A Worked Example: Fitting a Small Binder to a Mixed Patch on an Acetyltransferase

The target is a bacterial aminoglycoside 6'-acetyltransferase, one of a family of enzymes that inactivate aminoglycoside antibiotics by acetylating them. The binder is a single small protein of 72 residues.

Target sequence: MHIITLETSDHEARTAAALLLVEGFRDFAPQTWPDLQSAQSEVEEALDPAKICRVAYDEAGQLVGWIGALELYPGHVWELHPLVVRRSHQRQGVGRALVHDLERQVVARGGSTIFLGTDDEAGLTSLAGVDLYPDVSGYIAAIRNVRDHPYAFYQRCGFVIVGLVPDANGFGKPDILMAKRVA
Starting binder sequence: SKVRTFPVEENDEFILQLVIFEDIEGYDMAAIFSYDKKTKFREYVTVKLFKEDMELTFNFRGKTYTVDVKAN

Predicted complex (target, then binder):
């Protein structure tokens, strides 16, 4: 596996990155196709020269994941968004390798912190469906990962939960805020 | 829509399809998709941009496939 920058001129890689955003198991019949146009626009936004966009290739030369980041504050913090791993390659170290690569990219640019939000729209944590006010800190301390929410993956990468945004996607659908010191 | 679909293989476990997306920045795109009949997951397997007829070779579940792709 090797990780490189996604170049604007690499139209095949850009298209593969967009395909990873739309692949999934739900609501697709074999003859129905995803909205590639919206996914292509997200990849184009990630190619902004001020952003980081890295892609992972397997030994067969297939693009199997990608990670993006944008600068927050005056370069001290970088927001990780997105992290996408091909489903068939999940739990094989691709996501961890992309995060480690991003840490090196952020350090090289003078950043000291990686920040991310990972929301719970699908009810995967003990925070789902709950009125989190007024004791938000108590809910953070008691969080459980009920159905394999990504926050546990980021904890294994060394991130800590630094906050919540209650109801970020409507009632009971919070955003979980996480950060990692990288320098 | 601007998508053309061609069968590659279907059995009790999966469907493999060649899908052509037209007009990707002056190219057409050939993509191979798999659909797993038990999990109901769809995944892209490989993608290649093209302007002329080509053979597309890829591996899926331990088998090597070669598919003829026709340009417009």

The site poses a mixed chemical problem. The target's helices offer His11, Glu12, Arg14, Thr15, Leu19 and Leu36, while its loops offer Glu23, Pro30, Trp33, Arg86 and Arg87. Greasy surface, both signs of charge and exposed loop backbone thus lie side by side, and a binder must answer each with a suitable side chain. The starting design lays strands across the patch: Val3, Val19 and Phe33 pack on the target's Trp33, Ile15 and Tyr35 on Pro30, and the strand from Phe41 to Leu49 runs past Glu23, Arg86 and Glu12.

Structures and effects here are both computed: a prediction model's own score of the interface, not a laboratory test, decides each label. Each candidate edits the running best, and its edits are carried forward only if it is predicted to bind better.

1. The first candidate combines three edits in the binder: tyrosine 35 to isoleucine, lysine 48 to tyrosine and leucine 49 to tyrosine. Tyr35 packs on the target's Pro30, Lys48 on Glu12, and Leu49 on His11 and Glu12, with a backbone hydrogen bond to Glu12. Together the edits are predicted to weaken binding greatly, so the starting design remains the running best. The new side chains have no reliable modelled placement. One plausible factor is the loss of lysine's positive charge beside Glu12, but the edits are not separated.

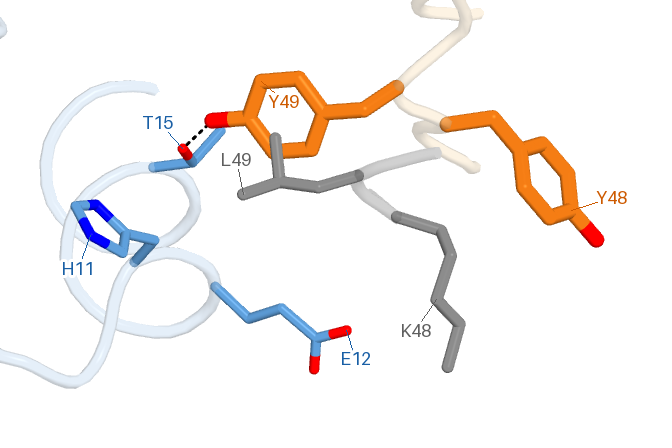
Leucine 49 to tyrosine and lysine 48 to tyrosine, with the old side chains in gray, the new ones in orange and the target's His11, Glu12 and Thr15 in blue. The close-ups each come from a single predicted structure, whose polar contacts are dashed; a bond that most other predictions lack is treated as absent in the text.

2. Next come isoleucine 15 to methionine, arginine 42 to threonine and tyrosine 44 to lysine. Ile15 packs on the target's Pro30. Arg42 packs on Phe28, Pro30 and Trp33, and its side chain hydrogen-bonds to the backbone of Ala29, Pro30 and Thr32. Tyr44 packs on Ala16, Leu19 and Leu20. Computed binding goes down sharply, and the running best is unchanged. No dependable new contacts are modelled. Threonine is probably too short to replace arginine's reach, though any of the three could be responsible.

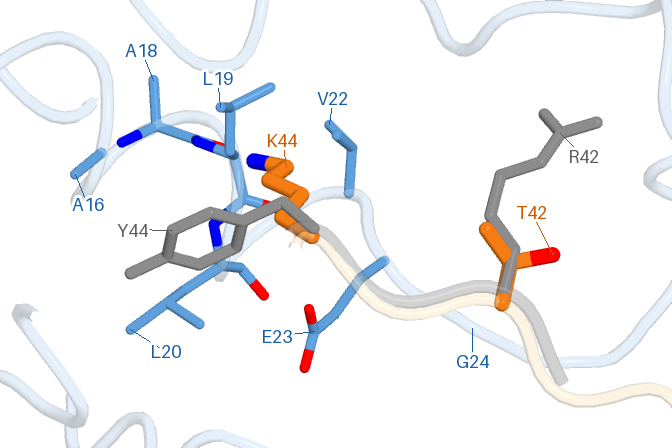
Arginine 42 to threonine and tyrosine 44 to lysine, laid onto the earlier design's pose, near the target's Leu19, Glu23 and Gly24.

3. A single edit follows: glutamate 25 to aspartate. Glu25 hydrogen-bonds to the target's His11 and forms a salt bridge with Arg14. The predicted effect is neutral, and the edit is not kept. Asp25 only grazes His11, as might be expected of a shorter acid, while the binder's Glu43 gains packing on Arg86. The contacts do not show why losing the salt bridge costs so little.

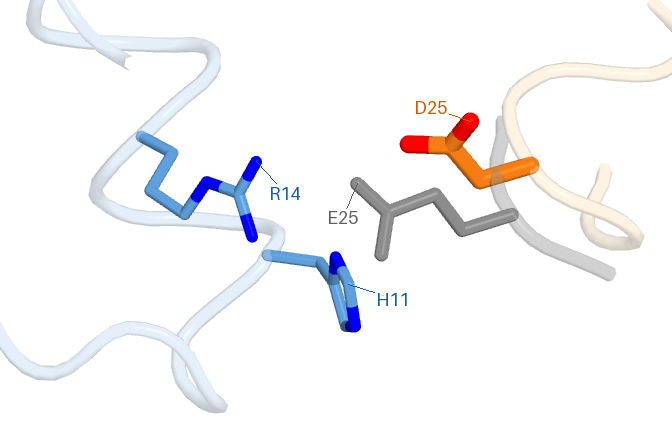
Glutamate 25 to aspartate, near the target's His11 and Arg14.

4. This candidate changes tyrosine 44 to serine. Besides its packing on the target's Ala16, Leu19 and Leu20, Tyr44 makes backbone hydrogen bonds to Glu23 and Arg86, and its side chain hydrogen-bonds to the backbone of Leu63. Computed binding stays level, so tyrosine remains in the running best. Ser44 gives up the packing but keeps the backbone hydrogen bonds and adds others to Glu23 and Arg86. Those polar contacts may offset the lost greasy surface.

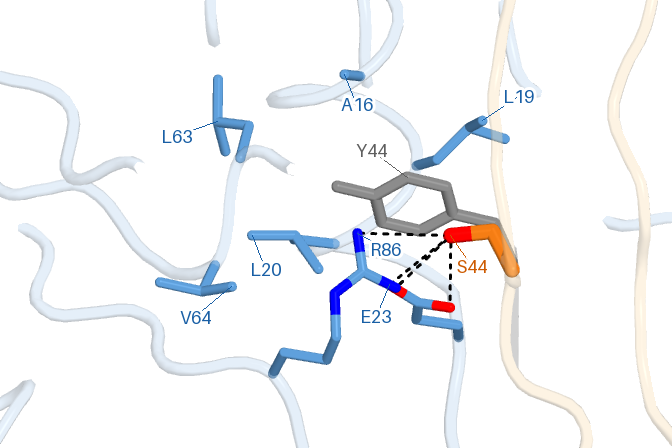
Tyrosine 44 to serine, near the target's Leu19, Glu23, Leu63 and Arg86.

5. Here phenylalanine 41, which packs on the target's Arg87, becomes isoleucine. Binding is predicted to be about as strong as before, and the running best keeps phenylalanine. Ile41 still packs on Arg87, and Thr5 gains packing on Trp33, although backbone hydrogen bonds from Arg42 to Gly24 and from Tyr44 to Glu23 disappear. A smaller hydrophobic side chain seems able to cover the same arginine.

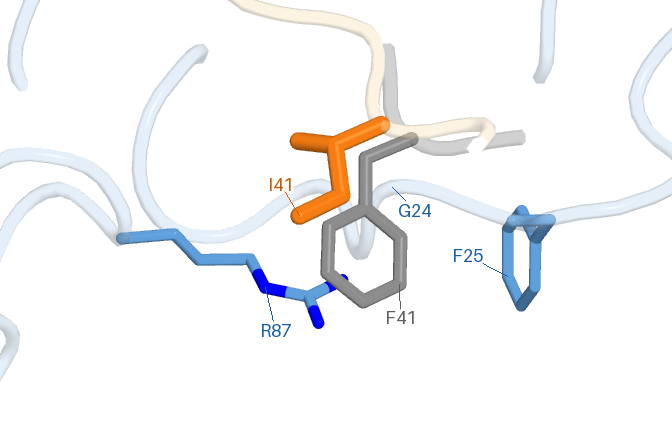
Phenylalanine 41 to isoleucine, near the target's Gly24, Phe25 and Arg87.

6. Lysine 40 to glycine is tried alone. Lys40 makes only marginal contact with the target's Phe25. The edit leaves computed binding essentially unchanged and is not adopted. Gly40 has no steady contact with the target, and the same two backbone hydrogen bonds, to Gly24 and Glu23, are lost. A side chain that contributed so little probably had little to lose.

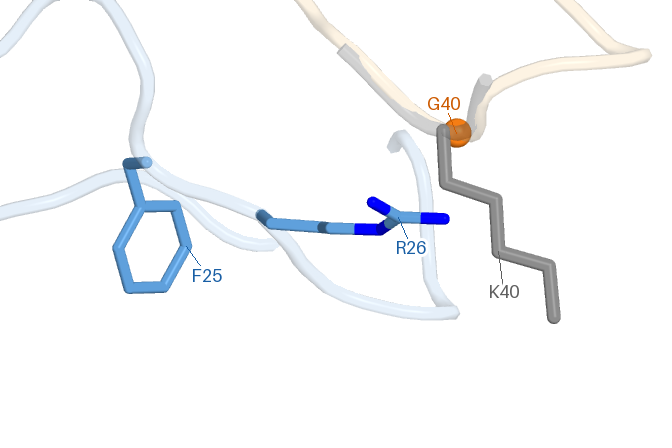
Lysine 40 to glycine, near the target's Phe25 and Arg26.

7. Three edits arrive together: valine 19 to phenylalanine, valine 45 to tryptophan and threonine 46 to leucine. Val19 packs on the target's Trp33, Val45 makes a backbone hydrogen bond to Gln62, and Thr46 lies at the edge of contact with Gln62. The predicted effect is strongly negative, and the running best stands. The model places none of the new side chains with confidence. All three are larger than those they replace, so crowding is a reasonable suspicion, but no single edit can be blamed.

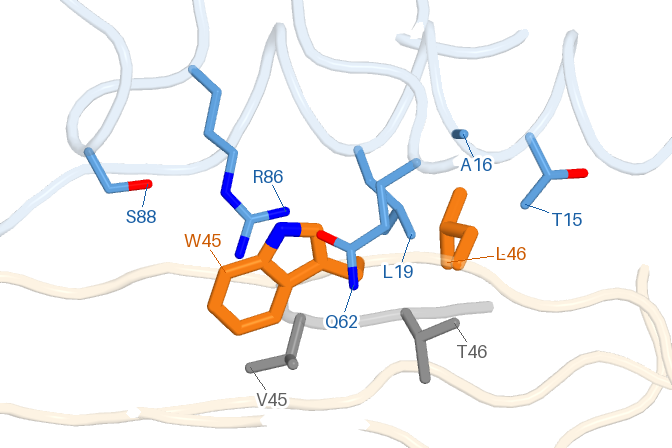
Threonine 46 to leucine and valine 45 to tryptophan, laid onto the earlier design's pose, near the target's Leu19, Gln62 and Arg86.

8. Valine 45 to isoleucine tests a gentler change at a position whose link to the target is a backbone hydrogen bond to Gln62. No real change in binding is predicted, and valine stays. Ile45 makes its backbone hydrogen bond to Arg86 instead, while Tyr44 loses its own to Glu23. The side chain is only slightly larger and still hydrophobic, which probably explains the tolerance.

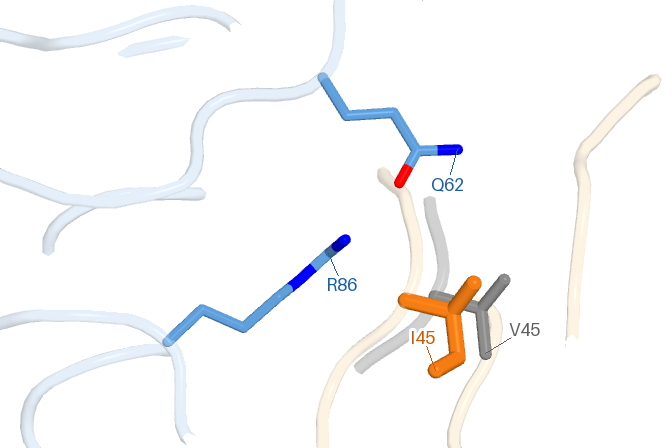
Valine 45 to isoleucine, near the target's Gln62 and Arg86.

9. The next trio is glutamate 25 to alanine, phenylalanine 41 to leucine and leucine 49 to phenylalanine. In the running best, Glu25 pairs with the target's Arg14, Phe41 packs on Arg87, and Leu49 packs on His11 and Glu12. The candidate is predicted to weaken binding, and none of its edits is kept. The new contacts are not resolved. Since mild edits at 25 and 41 were tolerated alone, the bulkier Phe49 is a fair suspect, but only that.

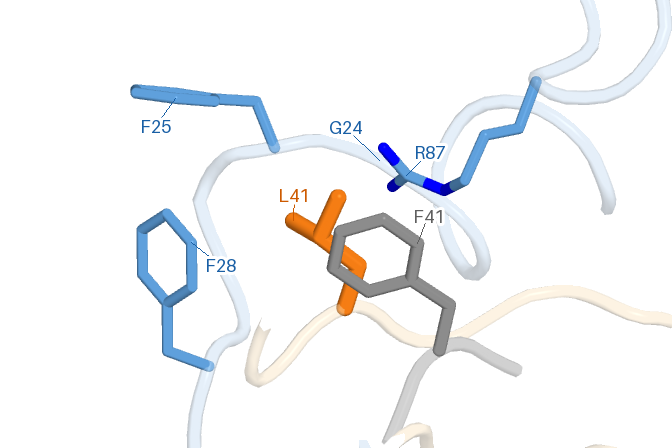
Phenylalanine 41 to leucine, near the target's Gly24, Phe25, Phe28 and Arg87.

10. Now glutamine 17 becomes arginine, phenylalanine 41 becomes alanine and glutamate 43 becomes arginine. Gln17 packs on the target's Trp33 and Phe41 on Arg87. Glu43 packs on Glu23, despite the like charge, and on Ser88, whose backbone its side chain hydrogen-bonds. Computed binding goes down by a large margin, leaving the running best in place. The new side chains have no trustworthy placement. Arg43 may be repelled by the nearby Arg86 and Arg87, though the three effects cannot be separated.

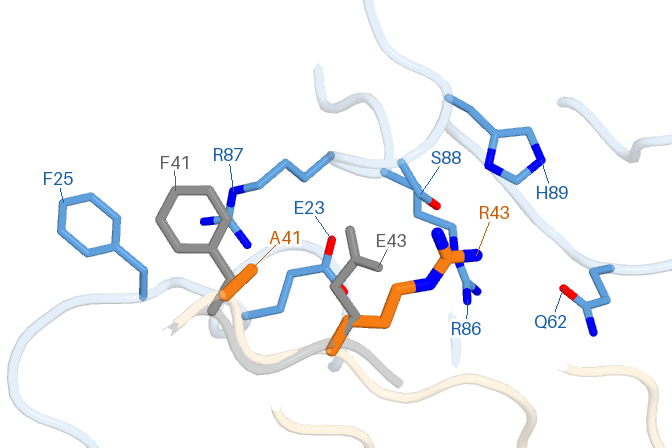
Glutamate 43 to arginine and phenylalanine 41 to alanine, laid onto the earlier design's pose, near the target's Glu23, Arg86, Arg87 and Ser88.

11. Phenylalanine 21 to tyrosine adds just a hydroxyl group to a ring that packs on the target's Leu36. The predicted effect is negative, and phenylalanine is retained. No clear new contact is modelled. The likely cost is a polar group brought into greasy surroundings.

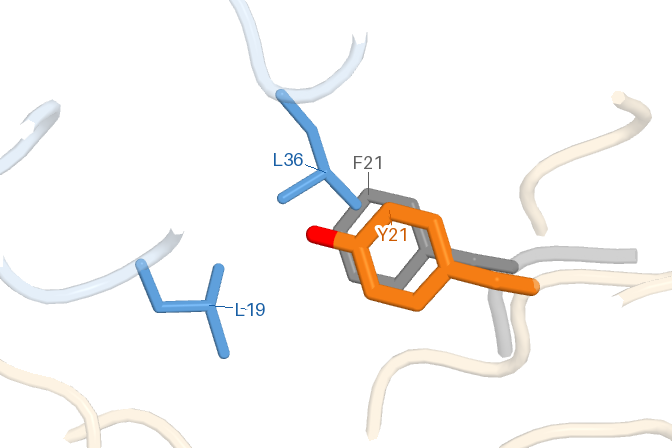
Phenylalanine 21 to tyrosine, near the target's Leu19 and Leu36.

12. Position 44 returns with tyrosine 44 to isoleucine. The tyrosine packs on the target's Ala16, Leu19 and Leu20 and hydrogen-bonds through its side chain to the backbone of Leu63. Binding is predicted to weaken, and tyrosine stays. Ile44 has no confident placement. Unlike tyrosine or the tolerated serine, isoleucine has no polar group in its side chain for hydrogen bonding, which may be what matters.

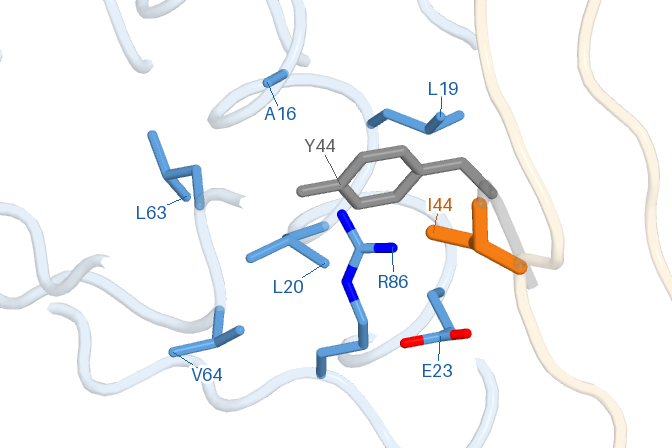
Tyrosine 44 to isoleucine, near the target's Leu19, Glu23, Leu63 and Arg86.

13. Valine 45 to leucine revisits the residue with the backbone hydrogen bond to the target's Gln62. The predicted effect is close to nil, and the running best is unaltered. Leu45 keeps that hydrogen bond, though Glu43 loses its bond to the backbone of Ser88 and Tyr44 its backbone bond to Glu23. As with isoleucine, a modest hydrophobic side chain appears acceptable.

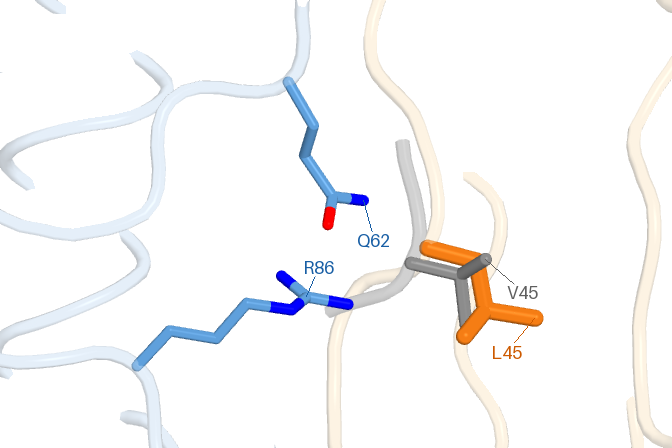
Valine 45 to leucine, near the target's Gln62 and Arg86.

14. Three neighbors change at once: arginine 42 to aspartate, glutamate 43 to leucine and tyrosine 44 to leucine. Arg42 holds the backbone of the target's Ala29, Pro30 and Thr32, Glu43 that of Ser88, and Tyr44 that of Leu63. The set is predicted to weaken binding severely, and it is dropped. No new contacts can be trusted. All three side chains that hydrogen-bond to the target's backbone are replaced, a likely but unseparated cause.

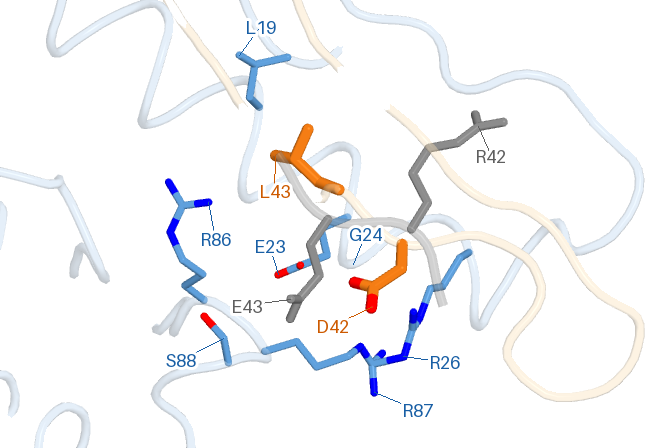
Arginine 42 to aspartate and glutamate 43 to leucine, near the target's Glu23, Gly24, Arg86 and Ser88.

15. This candidate joins arginine 42 to lysine, tyrosine 44 to serine and leucine 49 to glutamine. The old residues grip the target's loop backbone from Ala29 to Thr32, pack around Leu19, and pack on His11 and Glu12, respectively. Computed binding goes up by a large margin, so all three edits enter the running best. Lys42 still hydrogen-bonds to the backbone of Pro30 and Thr32, Ser44 hydrogen-bonds to Glu23 and Arg86, and Gln49 keeps its backbone bond to Glu12. Tyr27 and Met29 now pack on His11. Serine alone made no difference, so the gain presumably needs Lys42, Gln49 or the combination.

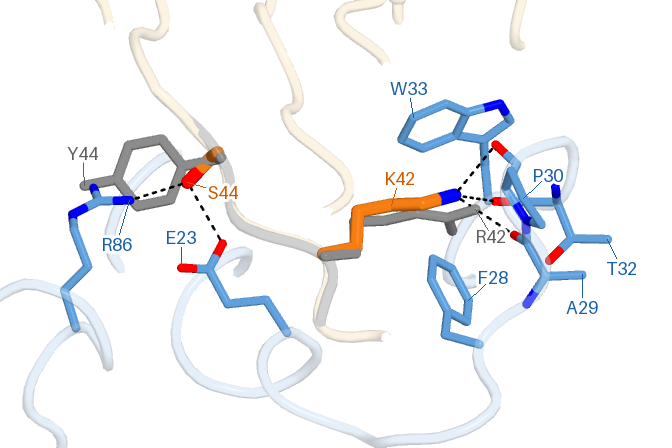
Arginine 42 to lysine and tyrosine 44 to serine, near the target's Glu23, Pro30, Thr32, Trp33 and Arg86.

16. On this new background come glutamine 17 to glutamate, glutamate 43 to aspartate and lysine 48 to glutamate. Gln17 now hydrogen-bonds to the target's Gln31, Glu43 hydrogen-bonds to Ser88, and Lys48 only skims Glu12. The predicted effect is strongly negative, and the edits are discarded. The new side chains are not placed reliably. Glu48 would set a negative charge near Glu12, a possible source of repulsion, but the share of each edit is unknown.

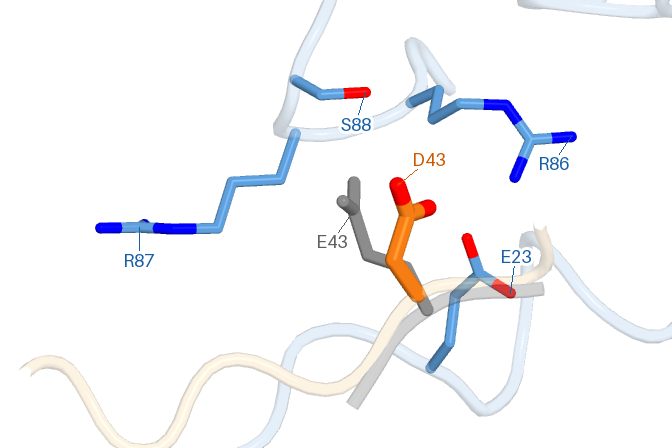
Glutamate 43 to aspartate, laid onto the earlier design's pose, near the target's Glu23, Arg86, Arg87 and Ser88.

17. Tyrosine 27 to asparagine is a single edit at a residue that packs on the target's His11. It is predicted to strengthen binding, a plain gain, and Asn27 joins the running best. Asn27 hydrogen-bonds to His11, while Phe21 gains packing on Thr15 and Trp33; Thr5 loses its hydrogen bond to Trp33. A small polar side chain probably suits the histidine better here than a large aromatic one.

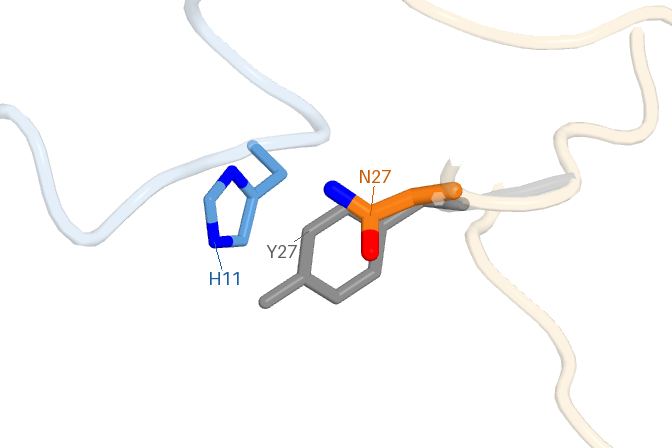
Tyrosine 27 to asparagine, near the target's His11.

18. Finally, valine 47 to tyrosine enlarges a side chain that packs on the target's Thr15. Computed binding goes down steeply, and valine stays. Yet Tyr47 packs on Glu12, Ala16 and Leu19, so its own contacts do not explain the drop. Phe21 loses its packing on Trp33 and Ile24 its packing on Gln40, so the extra bulk may disturb its neighbors.

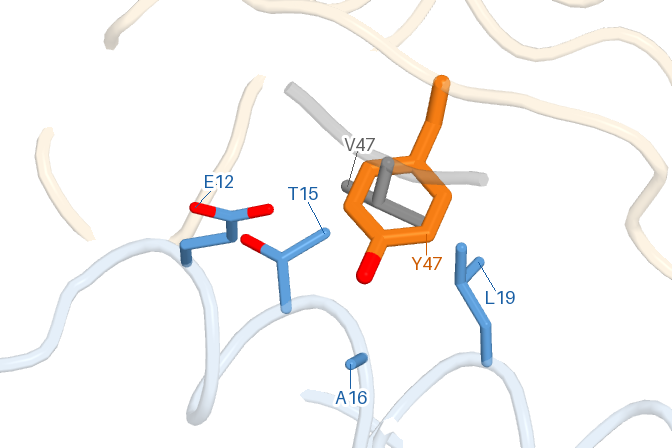
Valine 47 to tyrosine, near the target's Glu12, Thr15, Ala16 and Leu19.

The overall best is candidate 17, which carries Asn27, Lys42, Ser44 and Gln49 and is predicted to bind far more strongly than the starting design.

Final binder sequence: SKVRTFPVEENDEFILQLVIFEDIEGNDMAAIFSYDKKTKFKESVTVKQFKEDMELTFNFRGKTYTVDVKAN

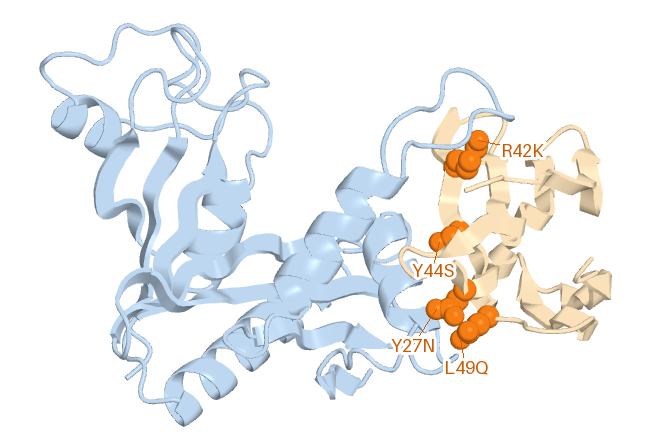
The whole final complex, with the target in pale blue, the binder in pale orange and the side chains that differ from the start as orange spheres.

What does this target want from a binder? The predictions favor a hydrophobic base: Val3, Val19, Phe21 and Phe33 against the target's Trp33, with Ile15 and Tyr35 on Pro30. Position 21 favors phenylalanine over tyrosine, and position 47 favors compact valine over tyrosine.

Around that base, polar groups need matching. Position 42 appears to want a long, positively charged side chain that reaches the loop backbone at Pro30 and Thr32; threonine and aspartate appeared only in much weaker combinations. Position 44 accepts tyrosine or serine, but isoleucine is predicted to weaken binding. Asparagine is favored at 27, facing His11. Glutamine at 49 belongs to the best design, whereas tyrosine and phenylalanine there came only in weaker groups, so its own contribution is unproven.

Some positions are forgiving. Isoleucine or leucine can replace valine at 45, isoleucine can replace phenylalanine at 41, and the single edits at 25 and 40 changed little in the original background. Glutamate 43 is best left alone, since every group that altered it fared much worse, though never in isolation. The predictions also advise caution with added bulk where the fit is close, with polar groups against greasy surface, and, more tentatively, with negative charge near Glu12 or extra positive charge near Arg86 and Arg87.